# Mutating an antibody against ribonuclease P protein component 1

A glutamate sits in a two-residue loop between two strands of ribonuclease P protein component 1 from Thermoplasmata. Around it lies a site that mixes charged side chains with hydrophobic ones. The binder is an antibody Fv, a pair of heavy and light variable domains.

The target sequence, which may be one domain of the protein: MKAGDFRRRELIGLEVEIVQATCASYLEIRGKVVDETRNTFVIEHEGAEKVVPKECCEFLFREGSHAFKVSGKDIKFRPEDRIKKVR

The starting antibody: VH: QVHLVQSGSELKKPGASVKVSCKASGYDLEYLLIKWVRQAPGQGLEWMGWIFIGNGQTAYAQGFTGRFVFSLDTSVDTAFLEISSLKTEDTGIYYCATRGYFYDPSSSLYSGALIVWGRGTLVTVSS VL: QSVLTQPPSASGTPGQSVNISCSGSSSNIGSAYVYWYQQLPGTAPKLLIYRNNQRPSGVPDRFSGSKSDTSASLAISGLRSEDEADYYCATYENSLNGWLFGGGTKLTVL

Modelled complex:
Amino acid sequence: MKAGDFRRRELIGLEVEIVQATCASYLEIRGKVVDETRNTFVIEHEGAEKVVPKECCEFLFREGSHAFKVSGKDIKFRPEDRIKKVR
Amino acid sequence: QVHLVQSGSELKKPGASVKVSCKASGYDLEYLLIKWVRQAPGQGLEWMGWIFIGNGQTAYAQGFTGRFVFSLDTSVDTAFLEISSLKTEDTGIYYCATRGYFYDPSSSLYSGALIVWGRGTLVTVSS
Amino acid sequence: QSVLTQPPSASGTPGQSVNISCSGSSSNIGSAYVYWYQQLPGTAPKLLIYRNNQRPSGVPDRFSGSKSDTSASLAISGLRSEDEADYYCATYENSLNGWLFGGGTKLTVL
């Protein structure tokens, strides 16, 4: 999936890994997206919810056998707001 | 599947250094954390920390922030554990371990499970 | 210091059941998934149970995990001599942003 395609879809429920981050502590976080805000994802990591900022991270999302990498700077805003801002 | 191949046993004297290798093979290795686990003779498992293959970032558990250094050679997908100023109490088996493939639904990718283990490297430090 | 406490030993006879406990706290077992590893003599640990009660492919269903509050348990039914091993619980410790192993339980099959 190309980077632009993720801007048009709901990411809650997808499996995610943080594959680049300015803070090393985020690199261990992996799990399922359980909520999304304008500037963050809430990721279920090891049974607990972690709030992860979008802007400083790159994410690897998976749905079934499909995977795609996204810079958090490119997915600011919730899905409904992203659709309005993507041309 | 990811595979981890560790270097052979080491016999060292106190004060020397040792460098244990853990060669990774498989798919999408740049997304893996290689975790290190120590087991002293007759003792349990002990988390040491990890190194990220993608960029060499490290994290060390408490008690392993001094003489223990993780490093990486991405040209051969090999992680290293170096222990300097060896002490007899450093004697033990050193394992590397990691998760399964991200793309395999049966591997529970959103868990911290260590699915793939190296065979371990015995380091013996004796005078 | 955060600790996962296991009995140092357990025993049973072939065909019986045994439970191995793992006691922790609200900052680890109480809020994070529990994992169990089996270590046969002279071998690397092997994942036995993940996410409290799930079995990887190839692990027999006579191994089961459970969790209640801040404690976890590994149950082994239909005990066999090949089950003689060390068993470790593990979990994430949220107060340290790091992992813990329990001290291990040596299972003897008599």

Antibody residues carry the prefix H: or L: and are numbered sequentially along each chain, while target residues have no prefix. Every structure and effect here is computed, with outcomes judged at the modelled interface, and none is measured. Each trial mutates the working design, the best so far. At first that is the starting antibody, which cannot be placed on the target with confidence.

1. What do H:F102M and L:Y92G do together? They lower predicted affinity, and neither is kept. CDR-H3 trades an aromatic ring for a flexible methionine, while CDR-L3 loses a side chain altogether. With no reliable binding position before or after, contacts cannot explain the result.

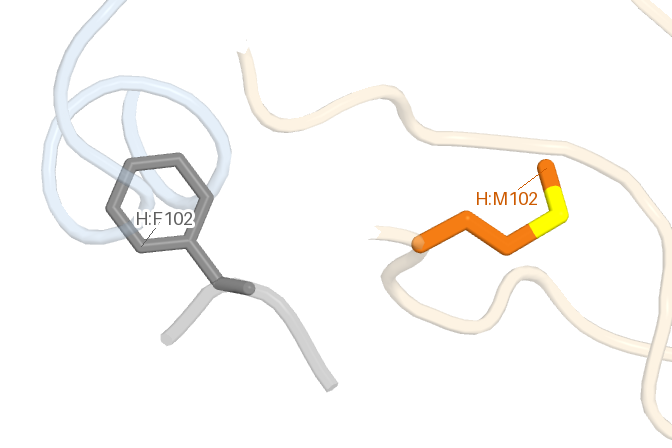
H:F102M, with the old binder laid onto the new pose and no target residue close enough to draw; close-ups show the old side chain in gray, the new one in orange and target residues in blue. Dashes in these pictures mark polar contacts in a single prediction; the text counts only contacts that most of the models share.

2. How does H:W50N fare? Predicted affinity is lower, so tryptophan stays. Asparagine is much smaller and more polar, and may leave a gap at this CDR-H2 position. That is only a guess, since both versions dock uncertainly.

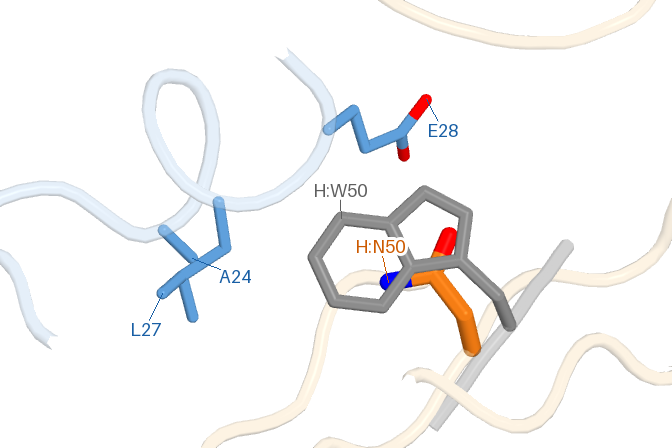
H:W50N, with target residues A24, L27 and E28.

3. What comes of H:I115V? Predicted affinity is higher, and this becomes the working design. The mutation trims one carbon from a CDR-H3 side chain, and the valine has no consistent contact with the target. Any benefit is probably indirect, perhaps through how the loop settles. The complex is now defined well enough to read its contacts.

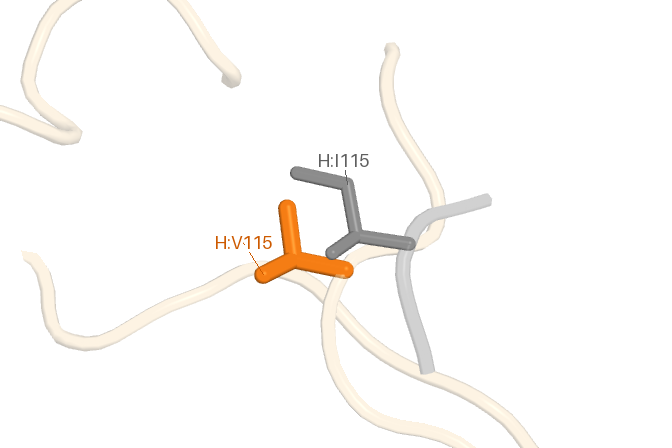
H:I115V, with no target residue near enough to draw.

4. What happens with L:Y35E? Predicted affinity is much lower, and the mutation is dropped. This CDR-L1 tyrosine lies against E46, the loop glutamate, and hydrogen-bonds to it. The variant has no dependable placement. A glutamate lacks the ring and cannot normally donate a hydrogen bond, and its negative charge may add to the cost.

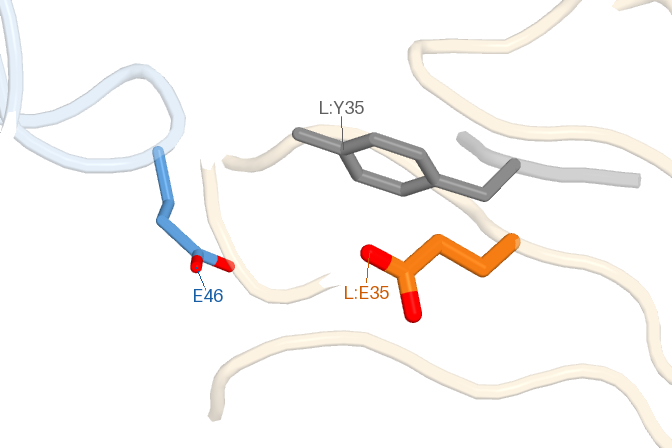
L:Y35E, with target residue E46.

5. How about L:Y35W with L:Y92N? The pair gives a much lower predicted affinity and is discarded. Both tyrosines rest against E46, and without them the docking becomes uncertain. Tryptophan is aromatic but larger, with its hydrogen-bond donor in a different place, while asparagine offers little packing surface. Either could be responsible.

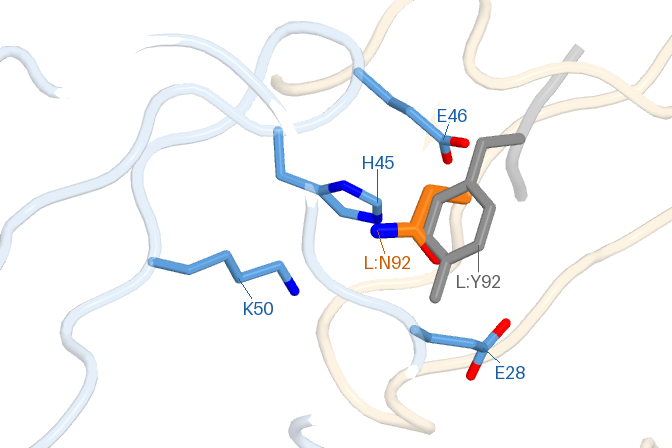
L:Y92N, with target residues E28, H45, E46 and K50.

6. What is the effect of H:Y31I and H:F52G? Predicted affinity ends up far lower, so both original residues remain. H:Y31 in CDR-H1 packs against V19, L60 and K69, and its backbone hydrogen-bonds to R30. H:F52 in CDR-H2 covers V19 and L27. The variant has no clear binding position, plausibly because two rings leave the same hydrophobic patch at once.

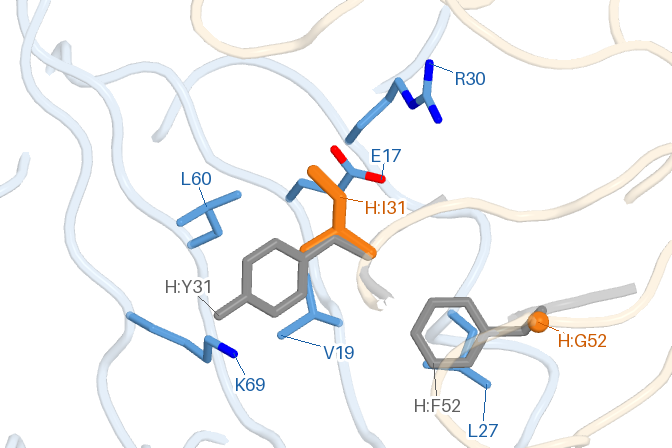
H:Y31I and H:F52G, with target residues E17, V19, L27, R30, L60 and K69.

7. Where do L:Y35R and L:Y92Q take the design? Predicted affinity is lower, and the tyrosines stay. Arginine could in principle form a salt bridge with E46, but no trustworthy arrangement emerges to replace the tyrosines' packing and hydrogen bond. The loss is smaller than in trial 5, yet opposite charge does not appear to make up for the two rings.

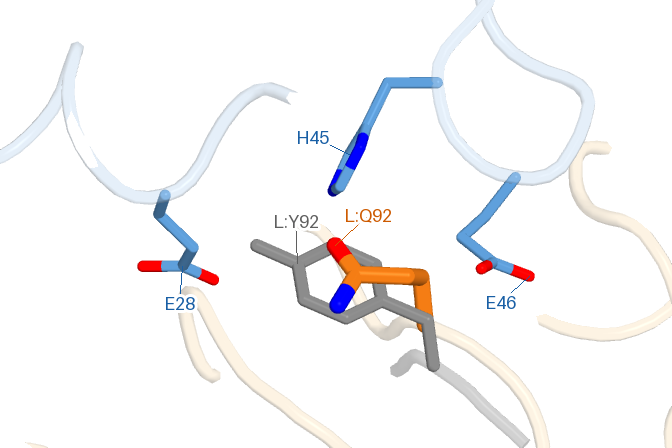
L:Y92Q, with target residues E28, H45 and E46.

8. What follows from H:L33I and H:F52W? This combination has lower predicted affinity and is set aside. H:L33 in CDR-H1 leans on R30, and H:F52 on V19 and L27. Both replacements are still hydrophobic, but the complex is no longer well defined. Shape may be the issue, since isoleucine branches nearer the backbone and tryptophan needs more room.

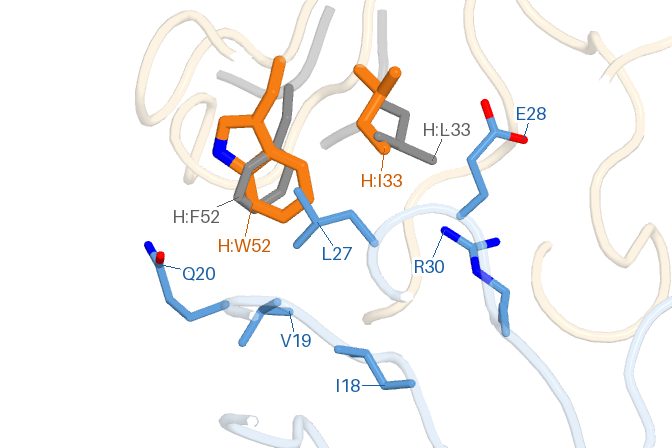
H:F52W and H:L33I, with target residues I18, V19, Q20, L27, E28 and R30.

9. What does L:Y92E do alone? Predicted affinity is far lower, and the working design stands. The tyrosine packs against E46, whereas the glutamate variant cannot be placed reliably. All four replacements tried here remove the ring and appear in losing designs, though only this one is tested singly. An acid beside E46 probably compounds the lost packing.

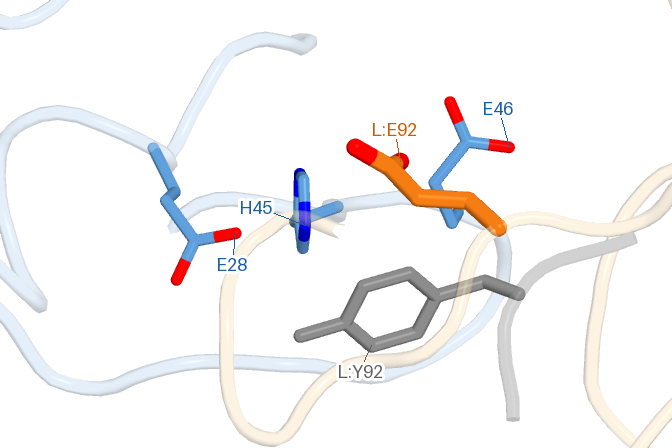
L:Y92E, with the variant laid onto the earlier design's pose and target residues E28, H45 and E46.

10. How does the design respond to H:L33W? With a much lower predicted affinity, so leucine stays. Its contact with R30 gives way to an uncertain docking. Tryptophan may simply be too large, and together with trial 8 this suggests a space suited to leucine's size and shape.

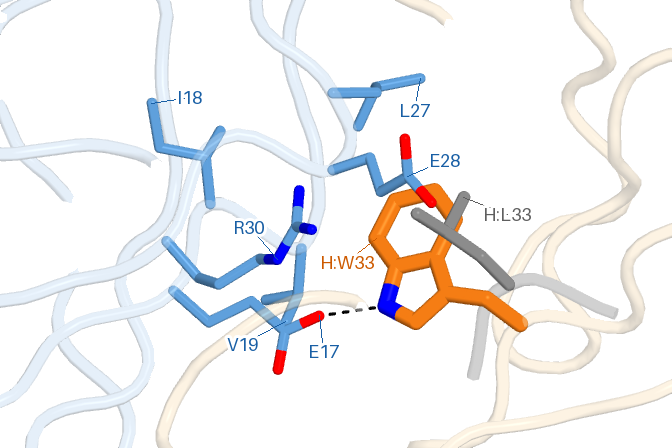
H:L33W, with target residues E17, I18, V19, L27, E28 and R30.

11. What about H:Y101S? It makes predicted affinity higher and joins the working design. Neither the tyrosine nor the serine holds a lasting contact with the target, so contacts do not account for the gain. A smaller side chain might let neighbouring CDR-H3 residues settle more easily.

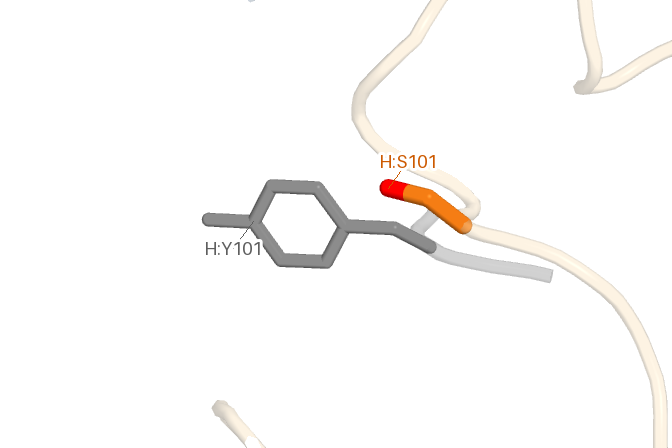
H:Y101S, with no target residue within drawing range.

12. What do H:D28G and L:A32F bring? Predicted affinity is higher, and both are carried forward. H:28 stays clear of the target either way. In CDR-L1, alanine only grazes E46, while phenylalanine packs against E46 and A48. Elsewhere, H:K35 gains a salt bridge with E28, H:W50 meets L27, and H:Q57 hydrogen-bonds to the backbone of A21. H:Y31 loses its backbone bond to R30 and its packing against K69, and H:L33 leaves R30. The new ring is a plausible contributor, but neither mutation is tested alone.

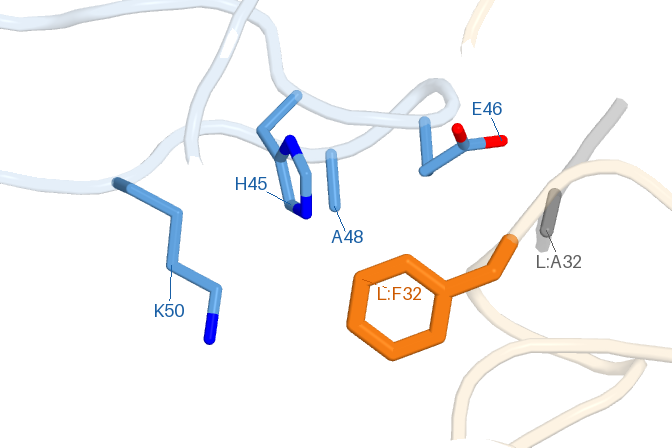
L:A32F, with target residues H45, E46, A48 and K50.

13. What is the result of H:G100P? Predicted affinity is about the same, and glycine is retained. The backbone hydrogen bond from this CDR-H3 position to R30 survives. H:L33 gains packing with L27 and H:Q57 with A24, and H:S101 hydrogen-bonds to E17. In exchange, H:R99 loses its salt bridge with E17, H:F102 leaves F61, and H:Y103 leaves A67. These shifts seem to cancel.

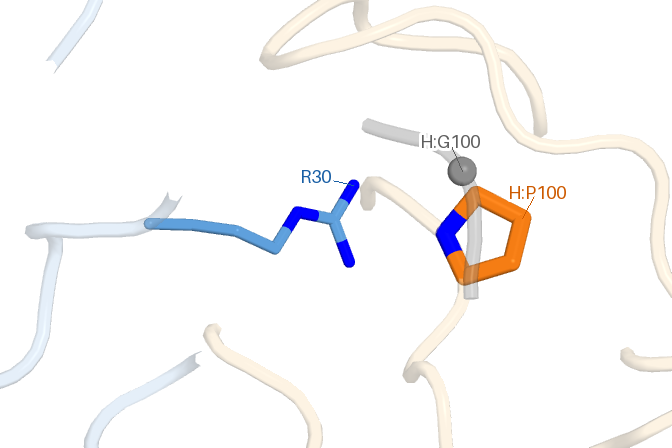
H:G100P, with target residue R30.

14. How do H:F102Y and L:Y33L turn out? Much lower predicted affinity rules the pair out. H:F102 nestles among E15, V16, E17, R30, L60, F61 and R62, with a backbone hydrogen bond to R62. L:Y33 in CDR-L1 covers E46 and G47, and its backbone bonds to that of E46. The variant has no secure placement. An added hydroxyl might crowd the first site, or leucine might cover the second poorly, and this trial cannot tell which.

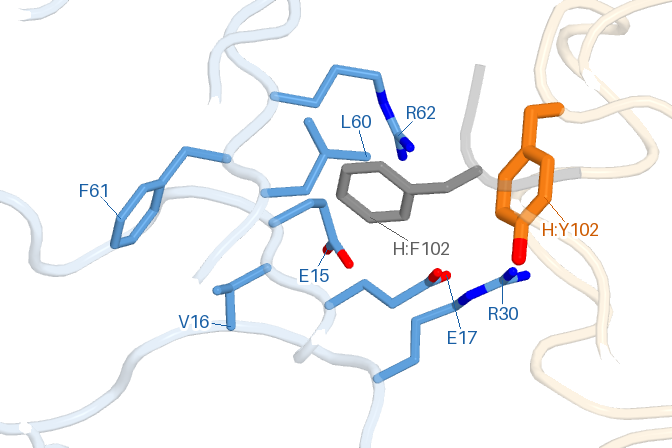
H:F102Y, with the variant laid onto the earlier design's pose and target residues E15, V16, E17, R30, L60, F61 and R62.

15. What changes with H:F52Y and H:S108Y? Predicted affinity is essentially level, and neither is adopted. H:Y52 keeps the packing against V19 and L27 and adds a hydrogen bond to the V19 backbone. H:Y108 in CDR-H3 reaches G31 as well as the serine's partner, E15. H:L33 gains L27 and H:R99 packs against E28, but H:F102 loses R30 and H:Y103 loses L60 and A67. The added contacts apparently come at the expense of existing ones.

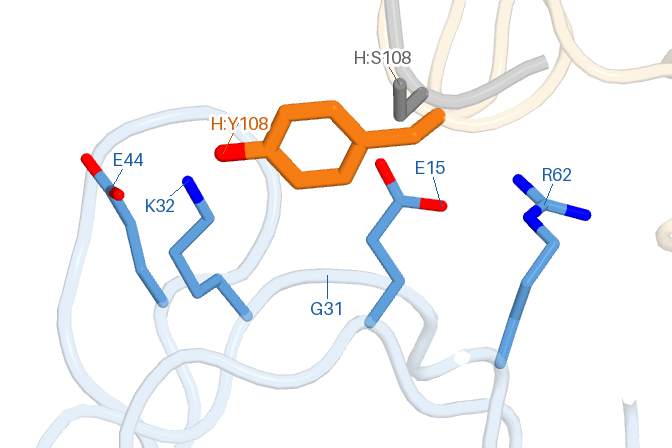
H:S108Y, with target residues E15, G31, K32, E44 and R62.

16. What does H:Y103P do? It leaves predicted affinity far lower and is rejected. The tyrosine lies across L60 and A67, and with proline the binding position becomes unclear. Proline removes the aromatic surface and constrains the backbone right beside H:F102, and either could unsettle CDR-H3.

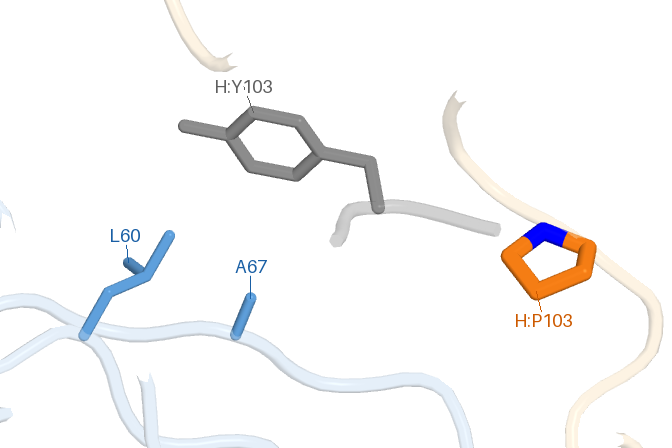
H:Y103P, with the variant laid onto the earlier design's pose and target residues L60 and A67.

17. And L:Y33R? Predicted affinity is much lower, so tyrosine remains. Its packing over E46 and G47 and its backbone bond give way to an unreliable docking, despite arginine's complementary charge. Since leucine here is also part of a large loss, the flat ring probably matters, perhaps by holding the two backbones together.

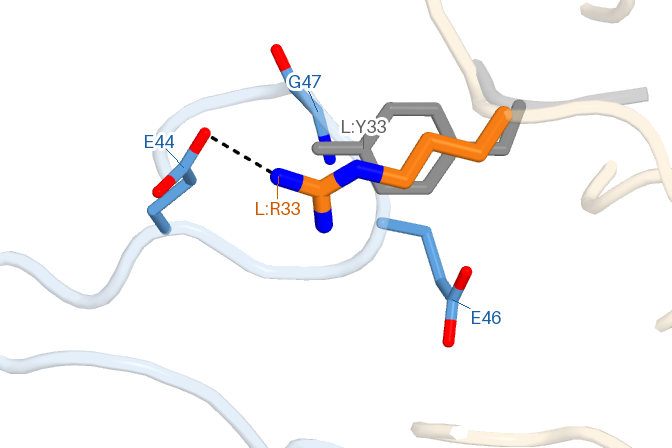
L:Y33R, with target residues E44, E46 and G47.

The best design overall is the one from trial 12, carrying H:D28G, H:Y101S, H:I115V and L:A32F. Its predicted affinity is much higher than the starting antibody's, and its interface is modelled with moderate confidence.

The final sequence: VH: QVHLVQSGSELKKPGASVKVSCKASGYGLEYLLIKWVRQAPGQGLEWMGWIFIGNGQTAYAQGFTGRFVFSLDTSVDTAFLEISSLKTEDTGIYYCATRGSFYDPSSSLYSGALVVWGRGTLVTVSS VL: QSVLTQPPSASGTPGQSVNISCSGSSSNIGSFYVYWYQQLPGTAPKLLIYRNNQRPSGVPDRFSGSKSDTSASLAISGLRSEDEADYYCATYENSLNGWLFGGGTKLTVL

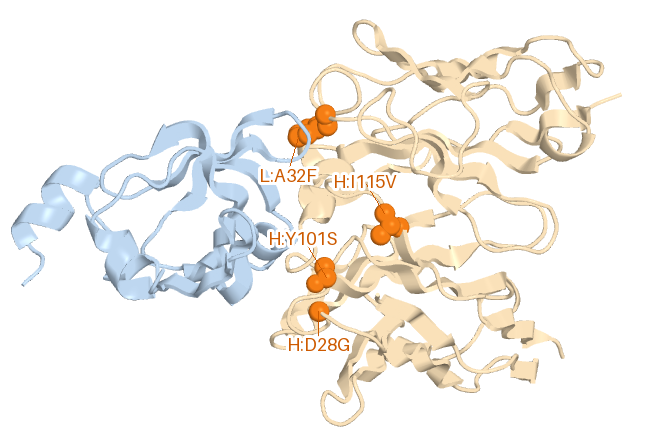
The whole final complex, with the target in pale blue, the binder in pale orange and side chains that differ from the start as orange spheres.

So what does this target want? The predictions favor aromatic side chains around E46: L:Y33, L:Y35 and L:F32, with L:W99 alongside. They also favor keeping L:Y92, although its contact with E46 is absent from the final model.

On the heavy chain, they favor phenylalanine at H:102 for its broad contact from E15 to R62, though it is never mutated alone, and tyrosine at H:103 over L60 and A67. H:Y31, H:W50 and H:F52 cover V19 and L27 between them, and tyrosine appears tolerable at H:52. Leucine suits H:33, which ends up against E28. The modelled salt bridges, H:K35 with E28 and H:R99 with E17, go untested. Away from the target, the smaller serine at H:101 and valine at H:115 are preferred.

The predictions argue against swapping the rings around E46 for charges of either sign, against bulk at H:33, and against proline at H:103.